A surface crowded with charged side chains poses a chemical problem: a binder must replace the hydrogen bonds those groups make with water while finding enough nonpolar area to bury. This site on human cytochrome c oxidase assembly factor 8 (COA8) is such a surface, with helices that mix acids, bases and glutamines with a few hydrophobic residues. The binder is an antibody Fv. All structures and outcomes here come from computational prediction, not from experiment.

Target: APERGAERRDTAPSGVSRFCPPRKSCHDWIGPPDKYSNLRPVHFYIPENESPLEQKLRKLRQETQEWNQQFWANQNLTFSKEKEEFIHSRLKTKGLGLRTESGQKATLNAEEMADFYKEFLSKNFQKHMYYNRDWYKRNFAITFFMGKVALERIWNKLKQKQKKRSN

Starting Fv: VH: EVQLVESGGGLVQPGRSLRLSCAASGFTFSSYAMNWVRQAPGKGLEWVSYISGSGGSTSYADSVQGRFTISRDNGKNSLYLQMNSLRAEDTALYFCAKDLEYGSYAFDIWGQGTMVTVSS VL: QSELTQPRSVSGSPGQSVTISCTGTSSNIGAGYDVHWYQQHPGKAPKLLISDNSNRPSGVPDRFSGSKSGNTASLTISGLQAEDEADYYCQSYDSSLDAYVFGTGTDVTVL

This is the structural model for those sequences.
């Protein structure tokens, strides 16, 4: 199996130190995958003349990103921990050590591991249902505010155009 | 059924520290930002601090910046306020309050408050 | 220590209408930030009365109404009742302070 991130970290310093979003570009930045959640964070630009609606949208997007990253980081750690505990418990019950005669980490066969996956999915089913509900609620809210911001920007452009004509 | 219950208030001397707790029940705690709001005796309401639902974003009133630290434990449905270098002007009833909805600036559920008295 | 300005007290007889003003600055209400209202009876926690300038949460009587124009928000209590005797606070967000701000509070007395 490929070793993902085991050898070295991604060296692209998006939103970090010298290559933090260029002040003049005025763009959001997408960083490298987070170690624990495996999600790419967005580094949000704060414009100098941010309107109340634009601020509300930015904070909502930031809070949703944090919520999502925390959920998956916790789920990934829980899965890894419970998988090792399950394997350890079953090896102990069979009177086996944690390592083979060759010194390699002892494992369970596919049928035994299927019991773990079934139990884990069943145990976490309701948690994922609530996550999906909240995810949809958050994304609906984000989409709604994105629409309101777009309309605000169109309105502001029309007012500037109208003011120019009257001069 | 939705409740916020503050605790940890008391009488302390200036310069000392105190930690407030707020236990939440009846709603999905981790989905909502939380705040501390205080009210000095006979005075109005003053916002103190904010923490996002995940705990990844915090902010503080200028009057407490650098002295107070807001935190949460979503596994225990608990909000905290660590108050260091307390001053007489920090004397107040401290409420925890829940944000109304995602990205909202309104506070829909309040606790009954816990009293902090800072006096020599 | 930015505060939204409210009258210190307002009084009225049962059945009358009273209006509480909340005046801000160009960095809060004047910038377009929403205004929320809270009612606080003596010895009790505040209760959200109006959100987003004029929205009435479930369980709030329709005699309470809110509005906003320019730098000023208003809470109107139509048909004043004895149980409306309480302190009232407005609240908004201030961009220059990056902070939530409350009004100075208004003591409503029912005569």
């Amino acid at each position: 199996a490929p070793e993902r991130g085991a050898e070295r970290r991604d060296t692209a310093p998006s939103g970090v130190s010298r290559f933090c979003p260029p002040r003049k570009s005025c763009h959001d930045w997408i960083g490298p995958p987070d170690k624990y959640s495996n999600l790419r964070p967005v580094h949000f630009y704060i414009p100098e003349n941010e309107s109340p609606l634009e601020q509300k949208l930015r904070k909502l997007r930031q809070e949703t990103q944090e919520w999502n990253q925390q959920f998956w980081a916790n789920q990934n750690l829980t899965f890894s921990k419970e998988k090792e505990e399950f394997i350890h418990s079953r090896l102990k019950t069979k009177g086996l050590g944690l390592r083979t005669e060759s010194g390699q980490k002892a494992t369970l066969n596919a049928e035994e591991m299927a019991d773990f996956y079934k139990e884990f999915l069943s145990k976490n089913f309701q948690k994922h249902m609530y996550y999906n509900r909240d995810w949809y609620k958050r994304n609906f809210a984000i989409t709604f505010f994105m629409g309101k911001v777009a309309l605000e920007r169109i309105w502001n452009k029309l007012k500037q155009k109208q003011k120019k004509r009257s001069n | 059924e939705v409740q916020l219950v503050e605790s940890g208030g008391g009488l302390v001397q200036p310069g000392r520290s105190l930690r407030l707790s707020c236990a939440a029940s009846g709603f999905t705690f981790s989905s909502y930002a939380m705040n501390w709001v205080r009210q000095a005796p006979g005075k109005g309401l003053e916002w103190v601090s904010y923490i996002s639902g995940s705990g990844g974003s915090t902010s503080y009133a200028d009057s407490v910046q650098g002295r107070f630290t807001i935190s949460r434990d979503n596994g225990k449905n608990s909000l905290y306020l660590q108050m260091n270098s307390l001053r007489a002007e920090d004397t107040a009833l401290y409420f925890c309050a829940k944000d109304l909805e995602y990205g909202s600036y309104a506070f829909d559920i309040w606790g009954q408050g816990t009293m902090v008295t800072v006096s020599s | 220590q930015s505060e939204l300005t409210q009258p210190r007290s307002v009084s009225g007889s049962p059945g009358q209408s009273v209006t509480i003003s909340c005046t801000g600055t160009s960095s809060n209400i004047g910038a377009g930030y929403d205004v929320h209202w809270y009612q606080q009876h003596p010895g009790k926690a505040p209760k959200l009365l109006i959100s987003d300038n004029s929205n009435r949460p479930s369980g709030v009587p329709d005699r309470f109404s809110g509005s906003k124009s320019g730098n000023t928000a208003s809470l109107t209590i139509s048909g004043l009742q004895a149980e409306d005797e309480a302190d009232y606070y407005c609240q908004s967000y201030d961009s220059s302070l990056d902070a939530y701000v409350f009004g100075t509070g208004t003591d409503v007395t029912v005569l």

Antibody residues are marked HC (heavy chain) or LC (light chain) and numbered sequentially along each chain; unmarked residues belong to COA8. Initially, the CDR-H2 loop hydrogen-bonds to Glu63, Glu66 and Gln70, CDR-H3 lays two tyrosines against the helices, and LC aspartates pair with Lys56 and Lys59.

The first mutant, HC Y102F, leaves predicted binding essentially unchanged. Phenylalanine rests against Lys137 and Arg138 as tyrosine does and also reaches Leu60, suggesting that the hydroxyl is dispensable. The starting Fv remains the current lead.

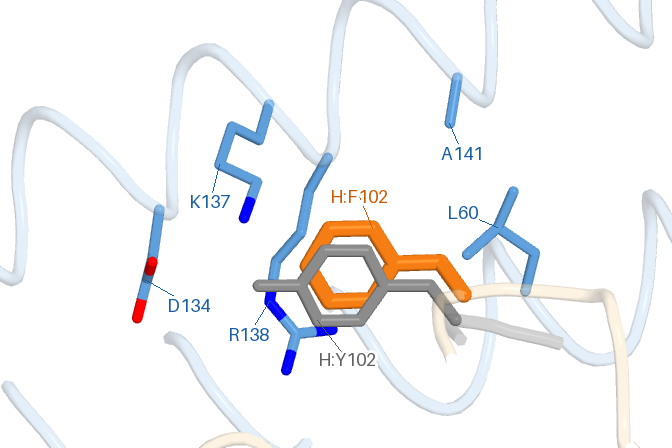
HC Y102F, with the old side chain gray, the new one orange, and target residues including Leu60, Lys137 and Arg138 blue. Dashes in these pictures mark polar contacts in a single prediction; the text counts only contacts that most of the models share.

With HC Y105W, predicted affinity is about the same, and the change is set aside. Tryptophan keeps the contact with Lys56 but trades a hydrogen bond to Gln55 for packing, apparently an even exchange.

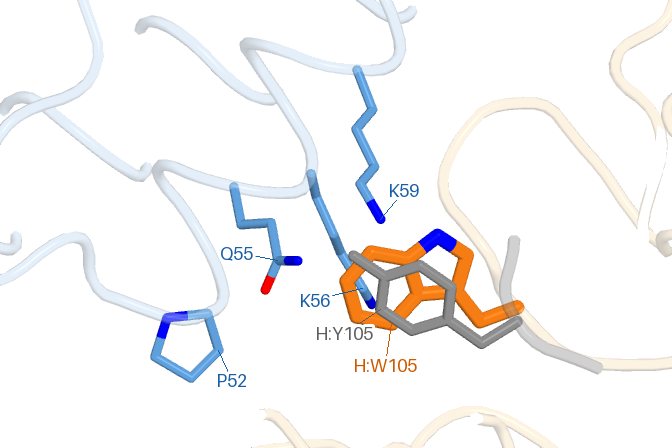
HC Y105W beside Pro52, Gln55, Lys56 and Lys59.

Combining HC S31N with LC D34Q reduces predicted binding. The original serine hydrogen-bonds to Asp134, and the aspartate forms a salt bridge with Lys56 that neutral glutamine cannot reproduce. Either change could be responsible, and the mutant cannot be placed reliably on the target.

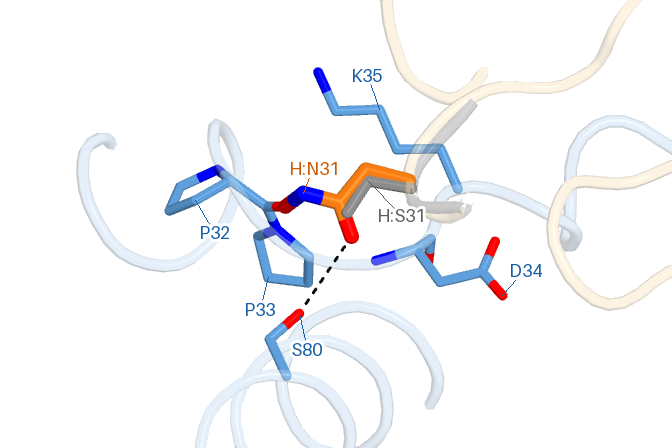
HC S31N, with the old binder overlaid on the new pose, near target Pro32, Pro33, Asp34, Lys35 and Ser80.

HC Y102F with HC A106S leaves the modelled interface about as good as before. The ring again adds Leu60, while neither residue at HC 106 makes a lasting contact. Neither change is kept.

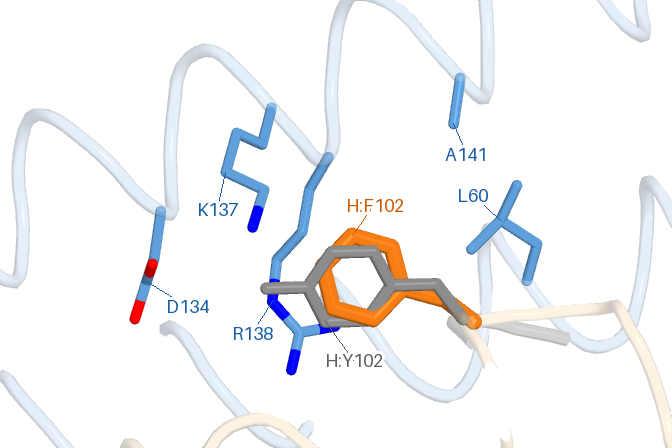
HC Y102F among Leu60, Asp134, Lys137, Arg138 and Ala141.

When HC G53S accompanies HC Y105W, predicted binding is improved. Serine offers Arg138 a hydrogen bond where glycine has no stable contact, and tryptophan spreads across Gln55, Lys56 and Lys59. Since the tryptophan alone is neutral, the gain probably comes from the serine or from the two together. This mutant becomes the current lead.

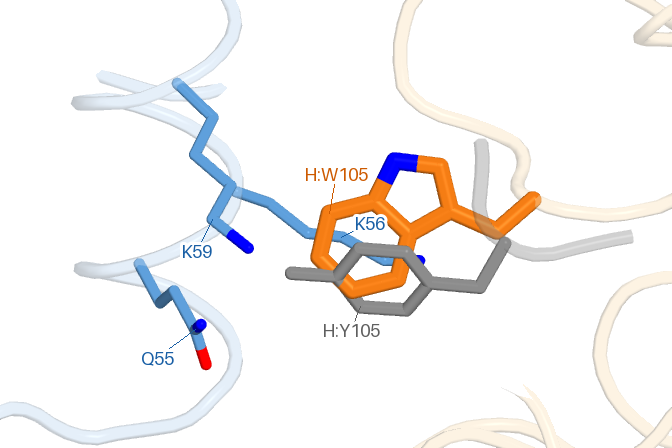
HC Y105W with Gln55, Lys56 and Lys59.

A mutant adding HC A33G, L100T, Y102W, A106S and I109Y has slightly higher predicted affinity. Of these positions, only HC 102 meets the target, exchanging its packing against Lys137 and Arg138 for glancing contact with Ala141 and Phe145. Framework residue HC Asn74 regains a hydrogen bond to Gln70, but the contacts do not clearly explain the gain. All five changes are carried forward.

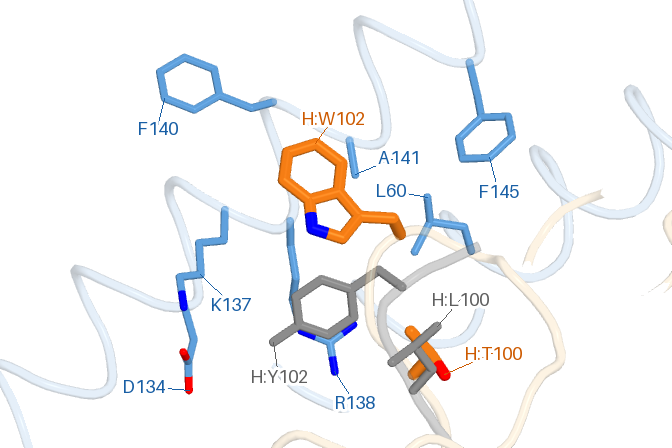
HC Y102W and L100T, shown with Lys137, Arg138, Ala141 and Phe145.

With HC S53H and W102Y, the modelled interface deteriorates sharply. In the current lead, HC Ser53 lightly brushes Glu63, Trp67, Gln70 and Arg138, so a histidine ring may not fit among them. Tyrosine has already been tolerated at HC 102, which points toward the histidine, but no dependable pose is available to confirm this.

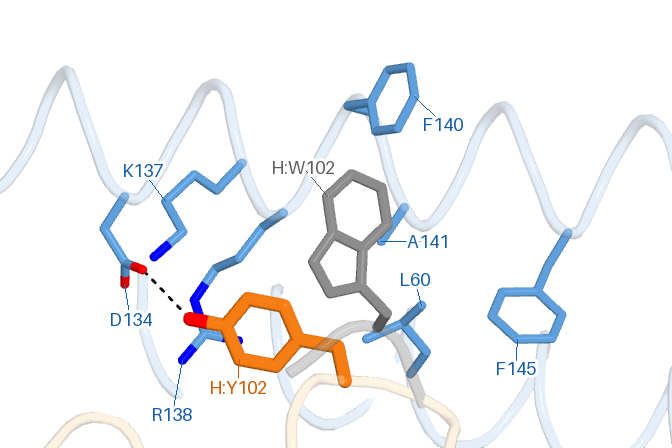
HC W102Y, shown with Lys137, Arg138, Ala141 and Phe145.

HC S52R, G56Y and W102Y, together with LC Y33T, greatly reduce predicted binding. Beforehand, the small HC Ser52 and HC Gly56 lie beside Glu63 and Glu66, while LC Tyr33 covers Pro52 and hydrogen-bonds to Gln55. Arginine might seem suited to the glutamates, but crowding in CDR-H2 or loss of the LC ring could outweigh any attraction. The mutant's placement is too uncertain to tell.

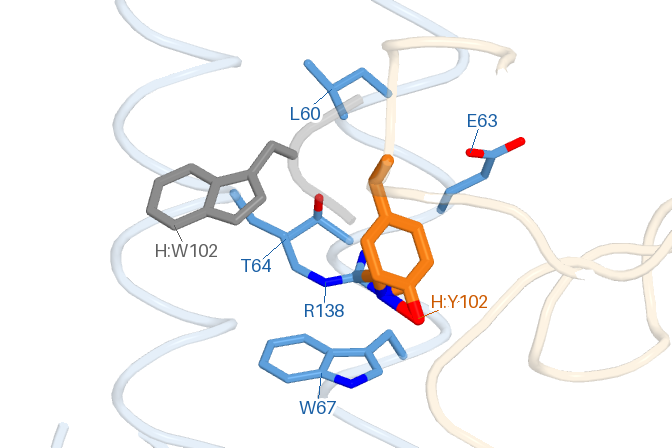
HC W102Y, with the old binder overlaid on the new pose, near Leu60, Glu63, Trp67 and Arg138.

For HC S59E, T100Y, W102F and S106G, predicted affinity is much higher. Where tryptophan only skims Ala141 and Phe145, phenylalanine settles against Asp134, Lys137 and Arg138. Lysine and arginine have hydrocarbon stems, which plausibly suit a compact ring. HC Glu59 just reaches the oppositely charged Lys59 of the target, and the other two positions make no persistent contact. No single change can be credited, and all four enter the current lead.

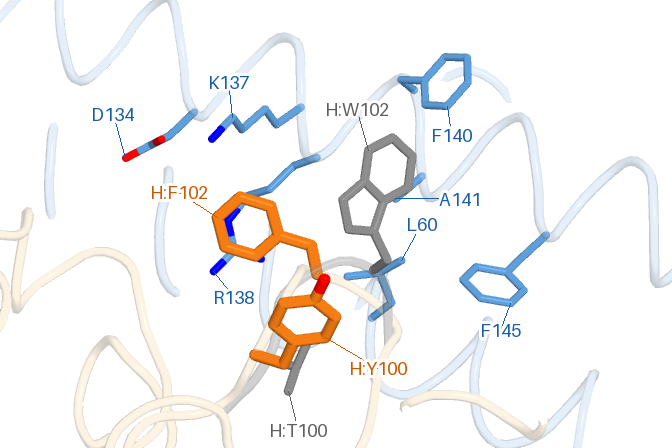
HC W102F and T100Y, shown with Asp134, Lys137, Arg138 and Phe145.

The mutant bearing HC T28Q, S31V and S54H has far lower predicted affinity. HC Gln28 leans on Tyr130 instead of hydrogen-bonding to Arg133. HC Val31 touches Trp67 but lacks serine's hydrogen bonds to Trp67 and Asp134, and HC His54 bonds to Glu66 only through backbone. The bond from HC Ser53 to Arg138 also disappears. Packing and new backbone bonds seem poor compensation for three lost hydroxyls.

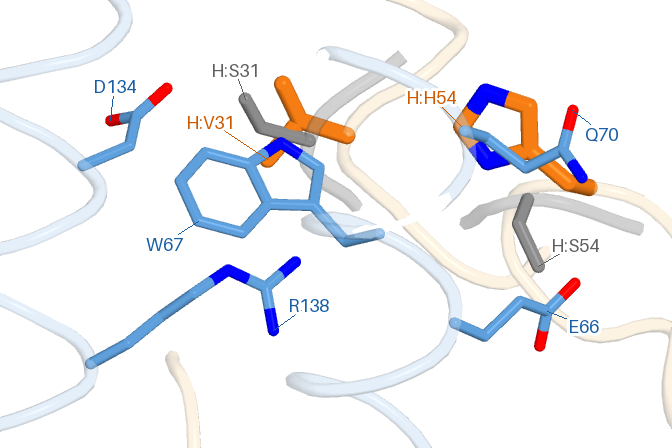
HC S54H and S31V with Glu66, Trp67, Gln70, Asp134 and Arg138.

Introducing HC S30W and F102E reduces predicted binding. The serine only grazes Trp67, whereas tryptophan nestles against Trp67, Phe71 and Tyr131. Glutamate gains a salt bridge to Arg138 but gives up packing against Asp134 and Lys137 and approaches Glu63. Repulsion between the two acids may outweigh the new contacts, although the tryptophan's own effect is unknown.

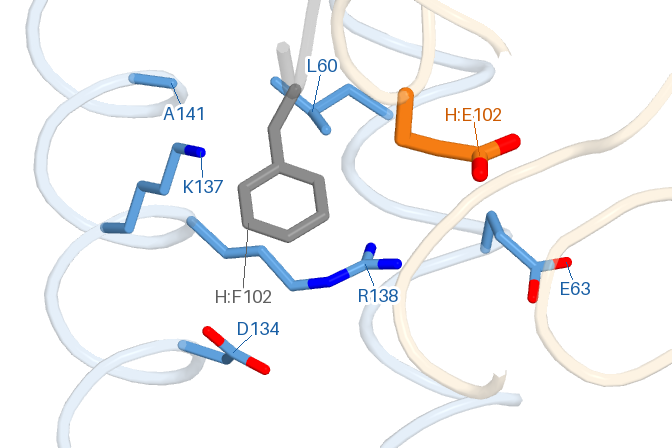
HC F102E among Leu60, Glu63, Asp134, Lys137 and Arg138.

With HC F102S and G106S plus LC G30E, the modelled interface deteriorates severely, and no trustworthy pose emerges. Of the replaced residues, only HC Phe102 steadily contacts the target. Losing its ring is the simplest explanation, though either glycine replacement could alter a loop's shape.

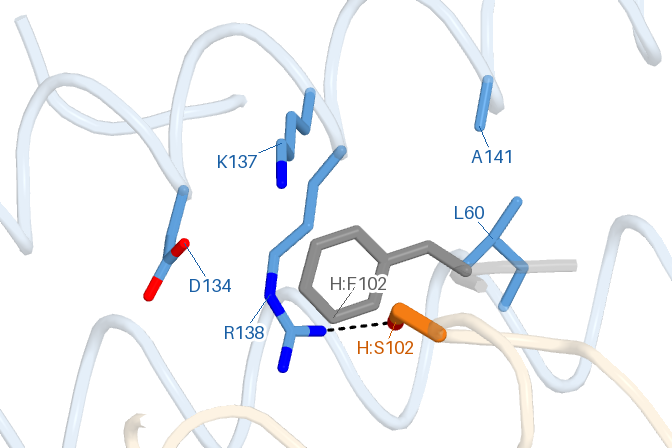
HC F102S, shown with Leu60, Asp134, Lys137 and Arg138.

HC S104T and G106S leave predicted binding effectively unchanged and are not retained. Unlike serine, threonine at HC 104 brushes Lys56, but that lysine loses its salt bridge to LC Asp52. HC Ser106 makes no regular contact, and its tolerance here argues against its causing the preceding loss alone.

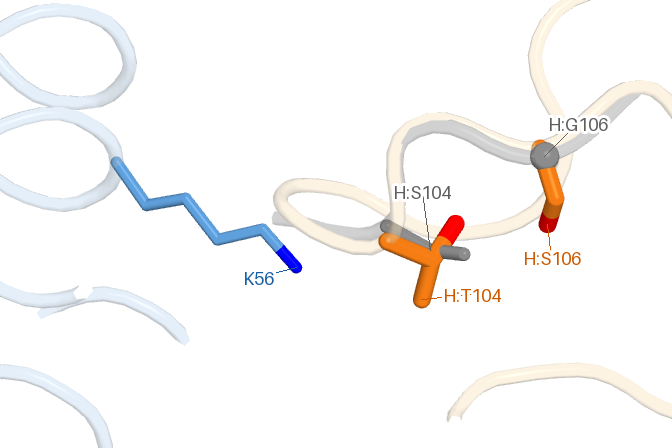
HC S104T and G106S, shown with Lys56.

Pairing HC S104Y with HC G106S gives much the same predicted affinity as the current lead, which stays in place. Tyrosine reaches Phe145, which serine does not, and HC Glu101 gains a salt bridge to Lys137. Additional contacts evidently need not bring a net benefit.

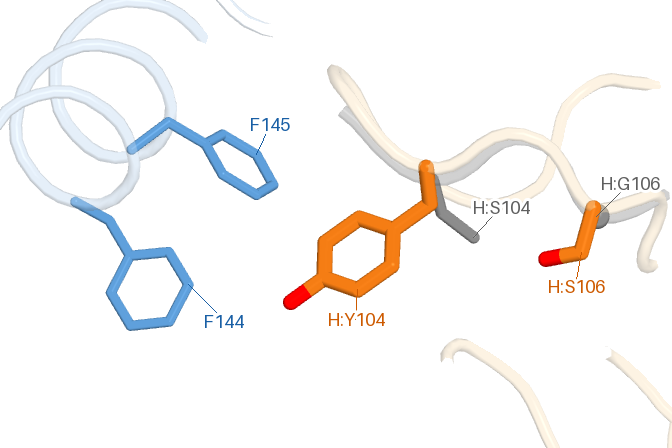
HC S104Y and G106S, shown with Phe144 and Phe145.

The best design carries HC A33G, G53S, S59E, L100Y, Y102F, Y105W, A106G and I109Y, with the LC unaltered. Its interface is modelled with confidence, and predicted binding is greatly improved over the start.

Final Fv: VH: EVQLVESGGGLVQPGRSLRLSCAASGFTFSSYGMNWVRQAPGKGLEWVSYISSSGGSTEYADSVQGRFTISRDNGKNSLYLQMNSLRAEDTALYFCAKDYEFGSWGFDYWGQGTMVTVSS VL: QSELTQPRSVSGSPGQSVTISCTGTSSNIGAGYDVHWYQQHPGKAPKLLISDNSNRPSGVPDRFSGSKSGNTASLTISGLQAEDEADYYCQSYDSSLDAYVFGTGTDVTVL

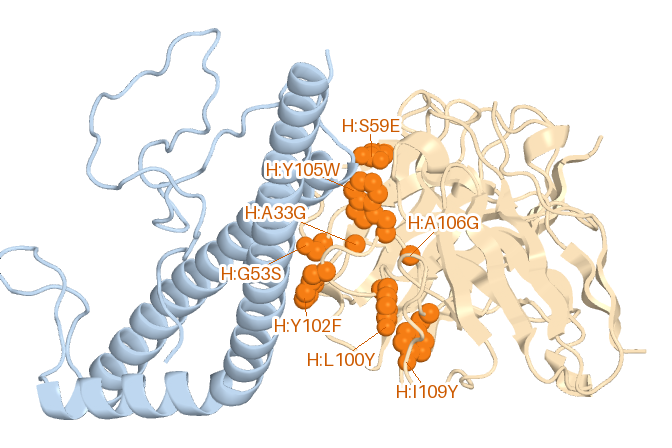
The final complex, with COA8 pale blue, the Fv pale orange, and side chains that differ from the start as orange spheres.

Against this site, the predictions favor small hydroxyl-bearing residues in the first two HC loops: HC Thr28 for Arg133, HC Ser31 for Trp67 and Asp134, and serines at HC 52, 53, 54 and 57 around Glu63, Glu66, Gln70 and Arg138. They favor aromatic rings against long polar side chains, with HC Phe102 on Lys137 and Arg138, HC Trp105 on Gln55, Lys56 and Lys59, and LC Tyr33 on Gln55 and nearby Pro52. Tyrosine serves about equally well at either HC position in the starting Fv. LC Asp34 and LC Asp52 supply negative charge for Lys56.

The warnings are less certain, because each comes from combined changes. The predictions disfavor bulky residues in place of the small ones in CDR-H2, removal of hydrogen-bonding hydroxyls or of the LC contacts, and a small or acidic side chain at HC 102.